# An antibody Fv against Bdellovibrio MoaE

## The starting interface

The target is MoaE, a molybdenum cofactor biosynthesis protein from Bdellovibrio; the sequence used may cover only one domain. All structures and outcomes described here are model predictions, and none comes from an experiment.

Target sequence: MGFIHCEITHEVLSPAKSWDLLQNNTQGAIIWFLGNVRDHNEGQKVTAITYEGISVLGENTLKKICEECHDKWGPDLDFVVVHRVGTLLVGETSIIIGVASPHRVAAYESSRYIIEQIKLRLPIWKKEHYASGKEAWLRGNSLNG

Starting design: VH: EVQLVQSGAEVKKPGASVKVSCKASGYTFTDLGIYWVRQAPGQGLEWIGEIDPETGETNFNEKFKSRATLTVDTSTSTAYLELSSLRSEDTAVYYCARIPFFDYWGQGTLVTVSS VL: DIQMTQSPSSLSASVGDRVTITCKASQNVDLFLAWFQQKPGKAPKGLIRSADTLESGVPSRFSGSGSGTDFTLTISSLQPEDFATYYCQQLNNLPLTFGQGTKVEIK

This is the structural model for those sequences.
Amino acid sequence: MGFIHCEITHEVLSPAKSWDLLQNNTQGAIIWFLGNVRDHNEGQKVTAITYEGISVLGENTLKKICEECHDKWGPDLDFVVVHRVGTLLVGETSIIIGVASPHRVAAYESSRYIIEQIKLRLPIWKKEHYASGKEAWLRGNSLNG
Amino acid sequence: EVQLVQSGAEVKKPGASVKVSCKASGYTFTDLGIYWVRQAPGQGLEWIGEIDPETGETNFNEKFKSRATLTVDTSTSTAYLELSSLRSEDTAVYYCARIPFFDYWGQGTLVTVSS
Amino acid sequence: DIQMTQSPSSLSASVGDRVTITCKASQNVDLFLAWFQQKPGKAPKGLIRSADTLESGVPSRFSGSGSGTDFTLTISSLQPEDFATYYCQQLNNLPLTFGQGTKVEIK
Repeated sequence: MGFIHCEITHEVLSPAKSWDLLQNNTQGAIIWFLGNVRDHNEGQKVTAITYEGISVLGENTLKKICEECHDKWGPDLDFVVVHRVGTLLVGETSIIIGVASPHRVAAYESSRYIIEQIKLRLPIWKKEHYASGKEAWLRGNSLNG
Repeated sequence: EVQLVQSGAEVKKPGASVKVSCKASGYTFTDLGIYWVRQAPGQGLEWIGEIDPETGETNFNEKFKSRATLTVDTSTSTAYLELSSLRSEDTAVYYCARIPFFDYWGQGTLVTVSS
Repeated sequence: DIQMTQSPSSLSASVGDRVTITCKASQNVDLFLAWFQQKPGKAPKGLIRSADTLESGVPSRFSGSGSGTDFTLTISSLQPEDFATYYCQQLNNLPLTFGQGTKVEIK
């Protein structure tokens, strides 16, 4: 069975650190997705986003999603999925998803599946901080929106 | 006003099942998770499990996993805890709360298991 | 399971006193710790999440600190309404385990 690293963390995310976790000489294709905080949402200027959640509940959801990929596309897939919580400024990375596979088709299919299932299932909530001072808690992880 | 209102007290015999309801109002039910704990008389708190009303996904304390079922009915904004094969040590007040902020709790449901 | 040990088990203090309650985890739980207040006959109430973040509507006399295995709840100036039992809970590993509680009594 391939490597699975799923993490919900307050730490600043590092693409380089995630890259190092996913190194495996038996893998031929690697797909990366990075989600960053944008400076606007629905036509309004955003200054920051705060993400909250119960870390182990989120980590278990991420692990289940990765395990489903092993069932669908084979056991030799390696995954890194990390979502940051806390207050993130514009331009900071909120989520990193890495998929390594012996073959590129399984890498693409798994990456797509993980992204879509996170949108539906990951129990993260966000508070968008607008330049207007408007704020409200909403259901939504980095990929909702 | 946000409220979580639980079903009334129950008296059960060993081996029976109980189903406790937790009806939410004052917010969009599927926006926040529902978490269940219990408290035996004079004792501390023990986590049972949680459910995401949006997806129906659950997480359980392994201690209860074989006997506990968590469900939701989104049309009535109600969460349910069912606990089967009751024993006398299951006598407790059962609480629901919404997560991740723990800001609103049900009033508690006393379940008494006695022979 | 991660064991959460609170100290003290109970205490008595006067209005205006600074009260400190500690919570020790048997394993590293990072910042994933919450504090709850429970008054007799009532449901628990969330006070602090993520070790140091006050929940909405919680008075500023409450504060939390710590990371890893050692955590502290502080009430800077005890008020009559703070008579309660306080629990910590770790949220890093399943099952989500509570401390045994600390009963705070007002003299």

Numbering runs sequentially along each chain rather than following an antibody scheme. Binder residues are marked VH or VL, and residues without a chain label belong to the target.

In the starting design, CDR-H3 lies across the middle of the site, with VH I99 against I54, VH P100 against I54 and W125, and VH F101 against E52 and W137. CDR-H1 also meets W125. CDR-H2 touches the helical residue L57 and forms salt bridges from VH D52 to R139 and from VH E57 to R121. The VL loops cover I8, H10 and the stretch from I54 to V56, while the framework residue VL R49 pairs with E52.

Each candidate is made from the current lead, initially the starting design, and compared with it.

## The heavy chain at I54, R121 and L57

The first candidate changes I to L at position 99 of VH, where the isoleucine rests against the target loop residue I54. The edit is predicted to be neutral and is not kept. Leucine holds the same contact, although neighboring VH P100 loses touch with I54. Either aliphatic shape appears to serve here.

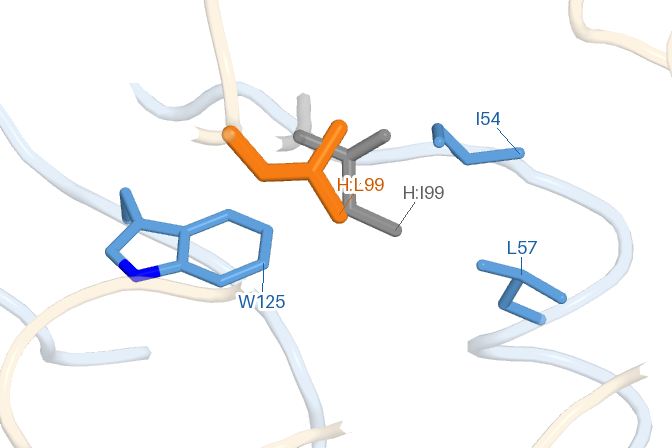
I to L at VH position 99 near target I54, L57 and W125, with the old side chain in gray, the new one in orange and target residues in blue. Throughout, dashed lines are the polar contacts of just the one model drawn; a bond that most other predictions lack is treated as absent in the text.

In CDR-H2, the next edit is E to H at position 57 of VH, replacing the salt-bridge partner of R121. The calculation disfavors it, and the lead is unchanged. The model cannot place this candidate with confidence, so its contacts are unknown. Loss of the negative charge facing the arginine is a plausible cause.

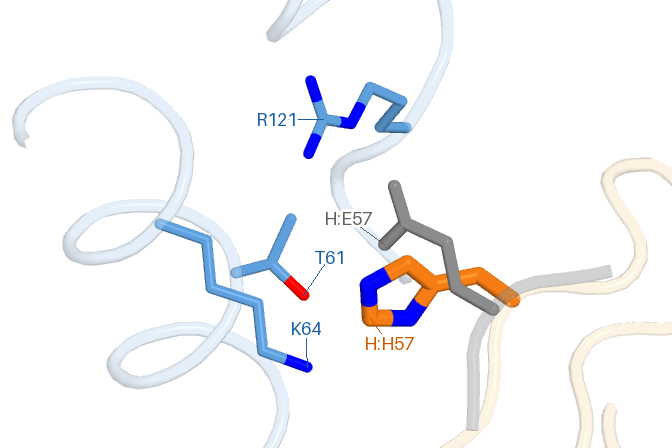
E to H at VH position 57, shown with target T61, K64 and R121.

Another CDR-H2 acid is tested with E to N at position 50 of VH, where the glutamate lies against L57. The modelled interface improves, and this candidate becomes the current lead. Asparagine retains the L57 contact, and VH E57 gains a hydrogen bond to T61. A shorter, uncharged side chain may be easier to bury beside a leucine, which offers nothing to offset a charge.

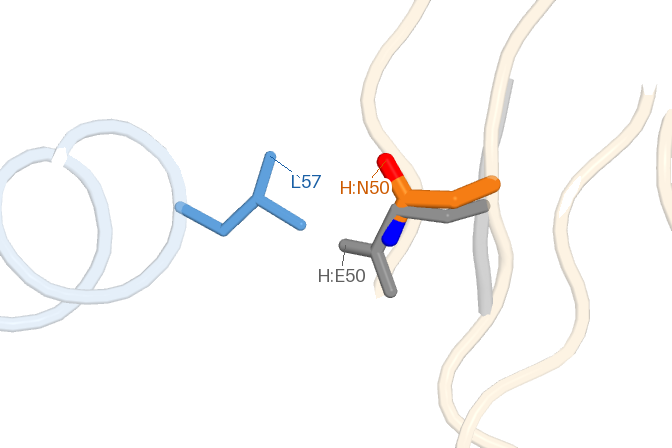
E to N at VH position 50, beside target L57.

## The R139 loop and the light-chain contact

One candidate combines T to L at position 30 of VH, E to Q at position 54 of VH, and F to W at position 32 of VL. Beforehand, VH T30 makes a backbone hydrogen bond to R139, VH E54 leans on the same arginine, and VL F32 contacts T9, H10, S55 and V85. The combination is predicted to improve binding, and all three edits pass into the current lead.

VH L30 only grazes R139, but VH Q54 hydrogen-bonds to it and VH D31 now touches it. VL W32 keeps H10, S55 and V85, leaves T9, and reaches I8 and I54. VL S50 switches its hydrogen bond from E52 to H10, and VH N59 loses one to N60. The larger indole ring plausibly suits this partly hydrophobic patch, but no edit is tested alone, so none can be given the credit.

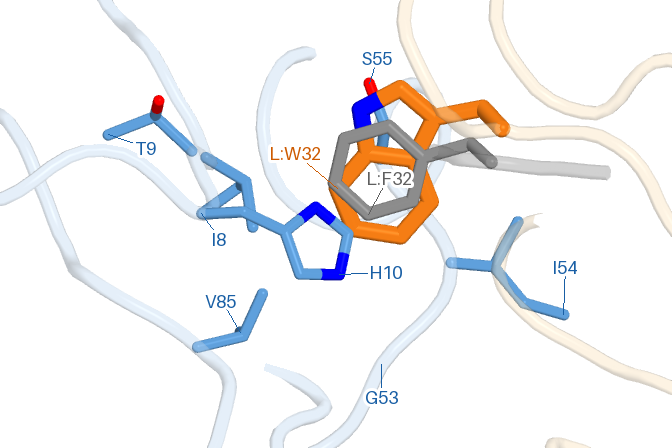
F to W at VL position 32, among target I8, T9, H10, G53, I54, S55 and V85.

## CDR-H2 at the helices and CDR-H3 at W137

VH N59 sits against L57, and the following candidate changes N to W at position 59 of VH. The calculation shows no real preference, so asparagine stays. Tryptophan contacts L57, N60 and P123, with hydrogen bonds to N60 and the L57 backbone. Meanwhile, VH D31 parts from R139, VH T55 from R121, and VH P100 from I54. The local gains may be offset by these losses elsewhere.

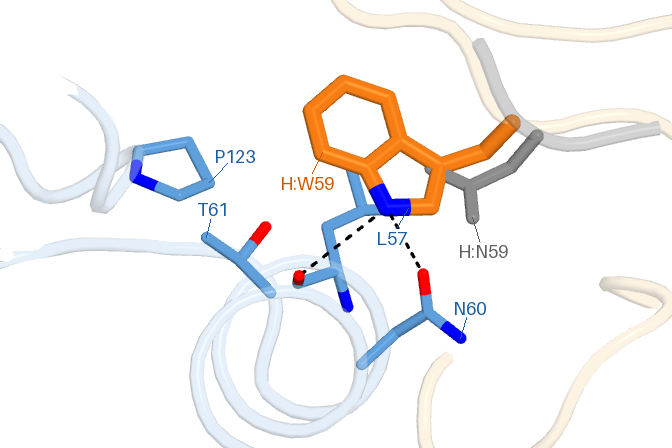
N to W at VH position 59, with target L57, N60, T61 and P123.

In CDR-H3, F to N at position 101 of VH replaces the ring that lies against E52 and W137. This edit is predicted to be deleterious and is dropped. Asparagine still touches W137 but no longer E52; VL S50 settles against H10, and VH T55 leaves R121. A small polar group probably cannot replace the broad nonpolar face that phenylalanine presents to the tryptophan.

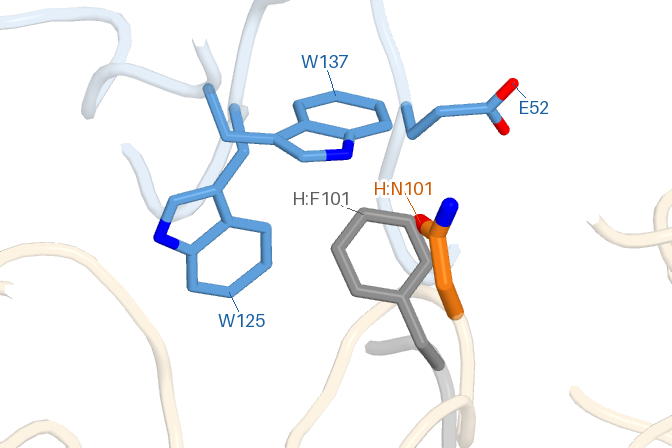
F to N at VH position 101, near target E52, W125 and W137.

The edit E to R at position 57 of VH alters a residue that now both hydrogen-bonds to T61 and pairs with R121. The modelled interface deteriorates, and the glutamate is retained. The new arginine touches R121, bringing two positive charges together in place of those interactions. Contacts from VH N50 to L57 and from VH T55 to R121 also disappear. Together with the histidine result, this suggests that the position needs an acid.

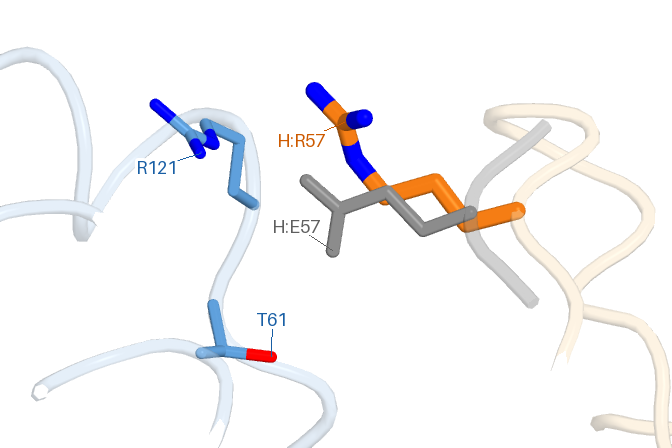
E to R at VH position 57, facing target T61 and R121.

The phenylalanine against E52 and W137 is revisited with F to E at position 101 of VH. The calculation strongly disfavors this candidate, leaving the lead as it is. No reliable binding arrangement emerges, so any explanation is tentative. Glutamate would both remove the aromatic surface and put a negative charge near E52, which could explain a larger penalty than asparagine incurs.

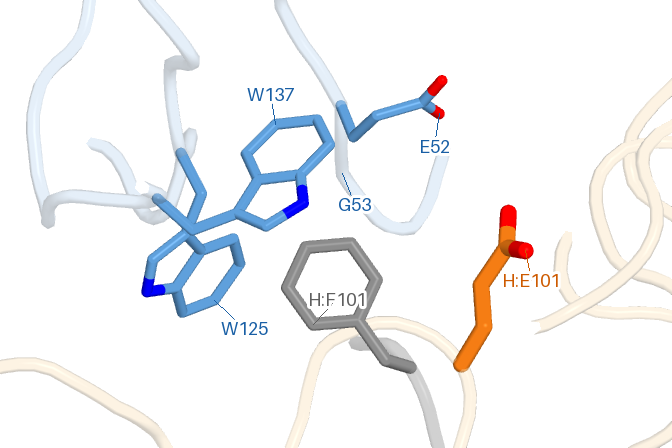
F to E at VH position 101, laid onto the earlier design's pose, with target E52, G53, W125 and W137.

## CDR-H1 and CDR-H3 around W125 and I54

In CDR-H1, D to V at position 31 of VH changes a residue that touches R139 and makes a backbone hydrogen bond to W125. The predicted effect is neutral, and aspartate remains. Valine preserves both interactions, though VH T55 loses contact with R121. A main-chain hydrogen bond does not require a particular side chain, which probably explains the tolerance.

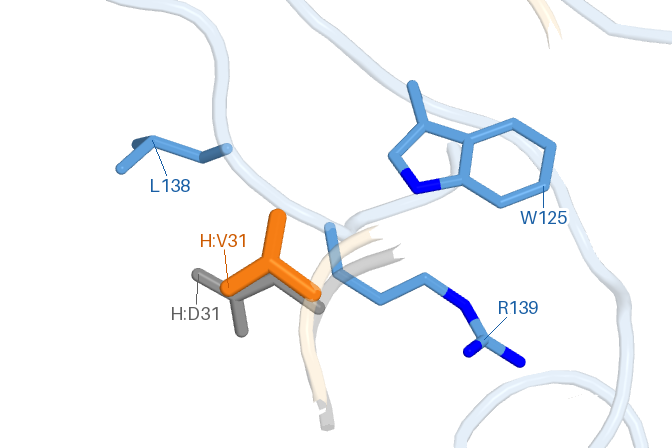
D to V at VH position 31, alongside target W125, L138 and R139.

The next candidate carries F to L at position 102 of VH, where the ring touches I54 in the current lead. It is predicted to impair binding and is set aside. Leucine makes no persistent contact with the target, and the contacts of VH D31 with R139 and VH T55 with R121 are lost. Hydrophobicity alone seems insufficient; the ring's reach may be needed to meet I54.

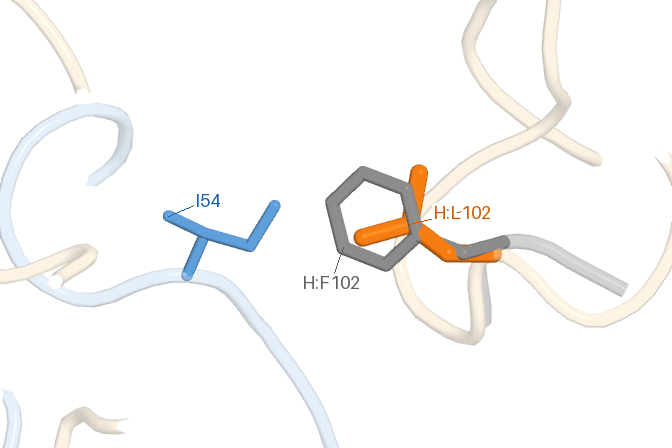
F to L at VH position 102, shown with target I54.

VH L32 rests on the strand residue W125, and the edit here is L to F at position 32 of VH. The calculation favors it, making this candidate the current lead. Phenylalanine touches the same residue, so the contacts alone do not explain the gain. An aromatic ring may simply fit the indole face better than a branched side chain does.

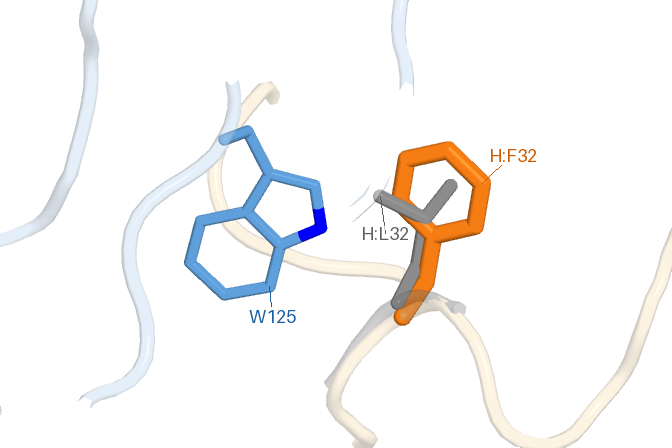
L to F at VH position 32, next to target W125.

Next door, D to E at position 31 of VH lengthens the acid that touches R139 and bonds through its backbone to W125. The modelled interface is essentially unchanged, and the edit is not adopted. Both interactions persist, and the longer side chain forms no salt bridge with R139. As with valine, the backbone appears to matter more than the side chain.

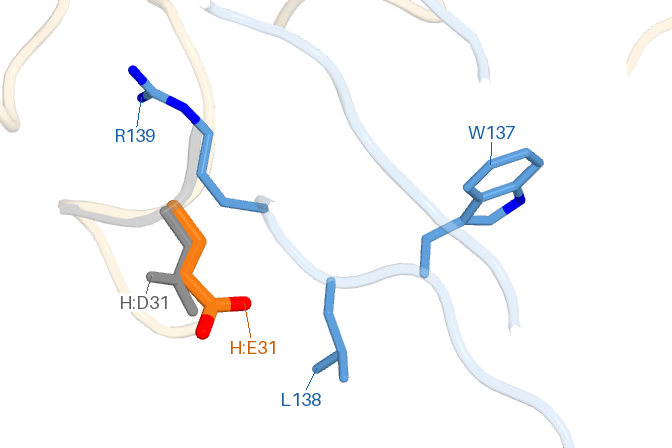
D to E at VH position 31, near target W137, L138 and R139.

A further candidate makes three VH edits together: F to W at position 32, T to Y at position 55, and F to I at position 101. The original residues contact W125, R121, and both E52 and W137, respectively. The set is predicted to be strongly deleterious, and the lead stands. Each replacement keeps its predecessor's partners, so the contacts do not account for the decline. Losing the ring at VH position 101 is a suspect, given the earlier results there, but this candidate cannot separate the edits.

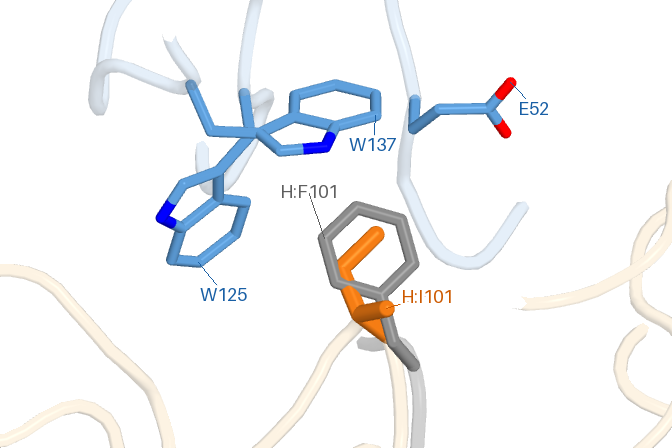
F to I at VH position 101, with target E52, W125 and W137.

The edit G to K at position 33 of VH adds a side chain where glycine only brushes W125. It is disfavored by the calculation and not carried forward. Lysine reaches P123 but finds no acidic partner. A long, charged side chain is probably costly in this nonpolar and possibly confined space.

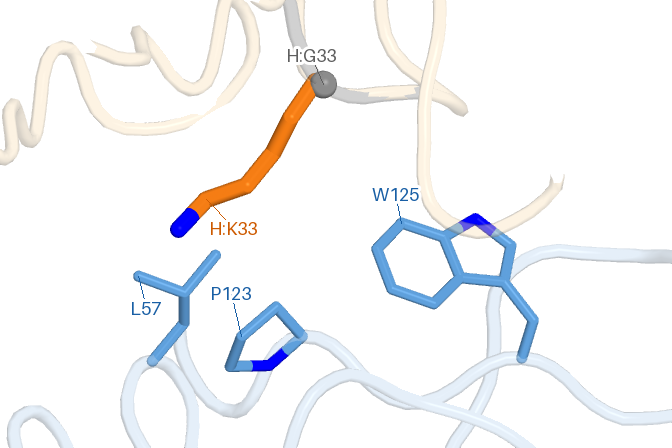
G to K at VH position 33, among target L57, P123 and W125.

F to W at position 32 of VH is then tested alone, enlarging the ring that lies on W125. This edit is predicted to be beneficial and enters the current lead. Tryptophan keeps W125 and extends to W137, suggesting that the wider ring can span both target tryptophans. The decline of the earlier triple candidate therefore probably stems from the edits at VH positions 55 or 101, or from the combination.

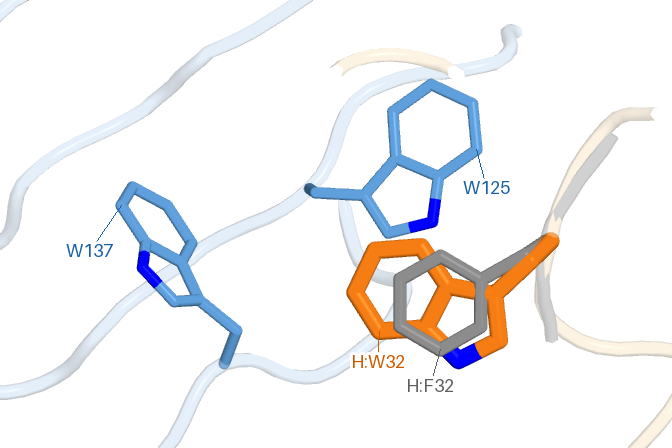
F to W at VH position 32, beside target W125 and W137.

## CDR-H2 at R139

The edit D to T at position 52 of VH replaces the aspartate that forms a salt bridge with R139. The modelled interface deteriorates, so aspartate is kept. Threonine hardly reaches the arginine, and VL L91 loses a backbone hydrogen bond to S55. The missing charge pair is the likeliest cause, and the distant loss hints at a shift in how the Fv sits.

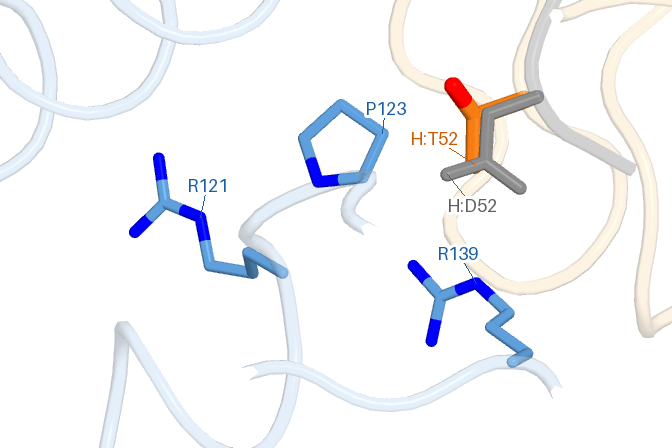
D to T at VH position 52, with target R121, P123 and R139.

## The resulting design

The best design overall is the lead carrying VH W32. In VH it has T to L at position 30, L to W at position 32, E to N at position 50 and E to Q at position 54; in VL it has F to W at position 32. The calculation strongly favors it over the starting design and models its interface with confidence.

Final design: VH: EVQLVQSGAEVKKPGASVKVSCKASGYTFLDWGIYWVRQAPGQGLEWIGNIDPQTGETNFNEKFKSRATLTVDTSTSTAYLELSSLRSEDTAVYYCARIPFFDYWGQGTLVTVSS VL: DIQMTQSPSSLSASVGDRVTITCKASQNVDLWLAWFQQKPGKAPKGLIRSADTLESGVPSRFSGSGSGTDFTLTISSLQPEDFATYYCQQLNNLPLTFGQGTKVEIK

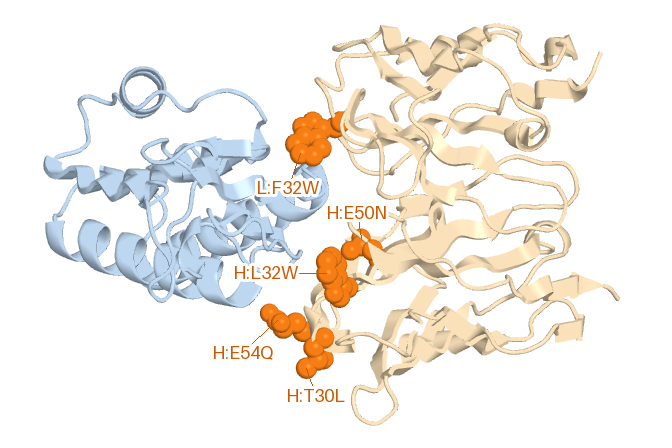
The whole final complex, with the target in pale blue, the binder in pale orange and side chains that differ from the start as orange spheres.

## What this target asks of a binder

The predictions favor aromatic side chains over the nonpolar center of the site: tryptophan at VH position 32 against W125 and W137, phenylalanine at VH position 101 against W137 and E52, and phenylalanine at VH position 102 against I54. Tryptophan at VL position 32 covers the patch around I8, H10 and V85, though its support comes only from a combined candidate.

They also favor acids opposite the target's arginines, with VH D52 facing R139 and VH E57 facing R121. Beside L57, neutral asparagine at VH position 50 is preferred to glutamate. VH positions 31, 59 and 99 tolerate the replacements tested without a predicted gain.

The changes to avoid, according to the calculation, are removing either salt-bridging acid, placing a positive charge against R121, exchanging the CDR-H3 phenylalanines for smaller or polar residues (above all an acid near E52), and putting lysine in place of VH G33.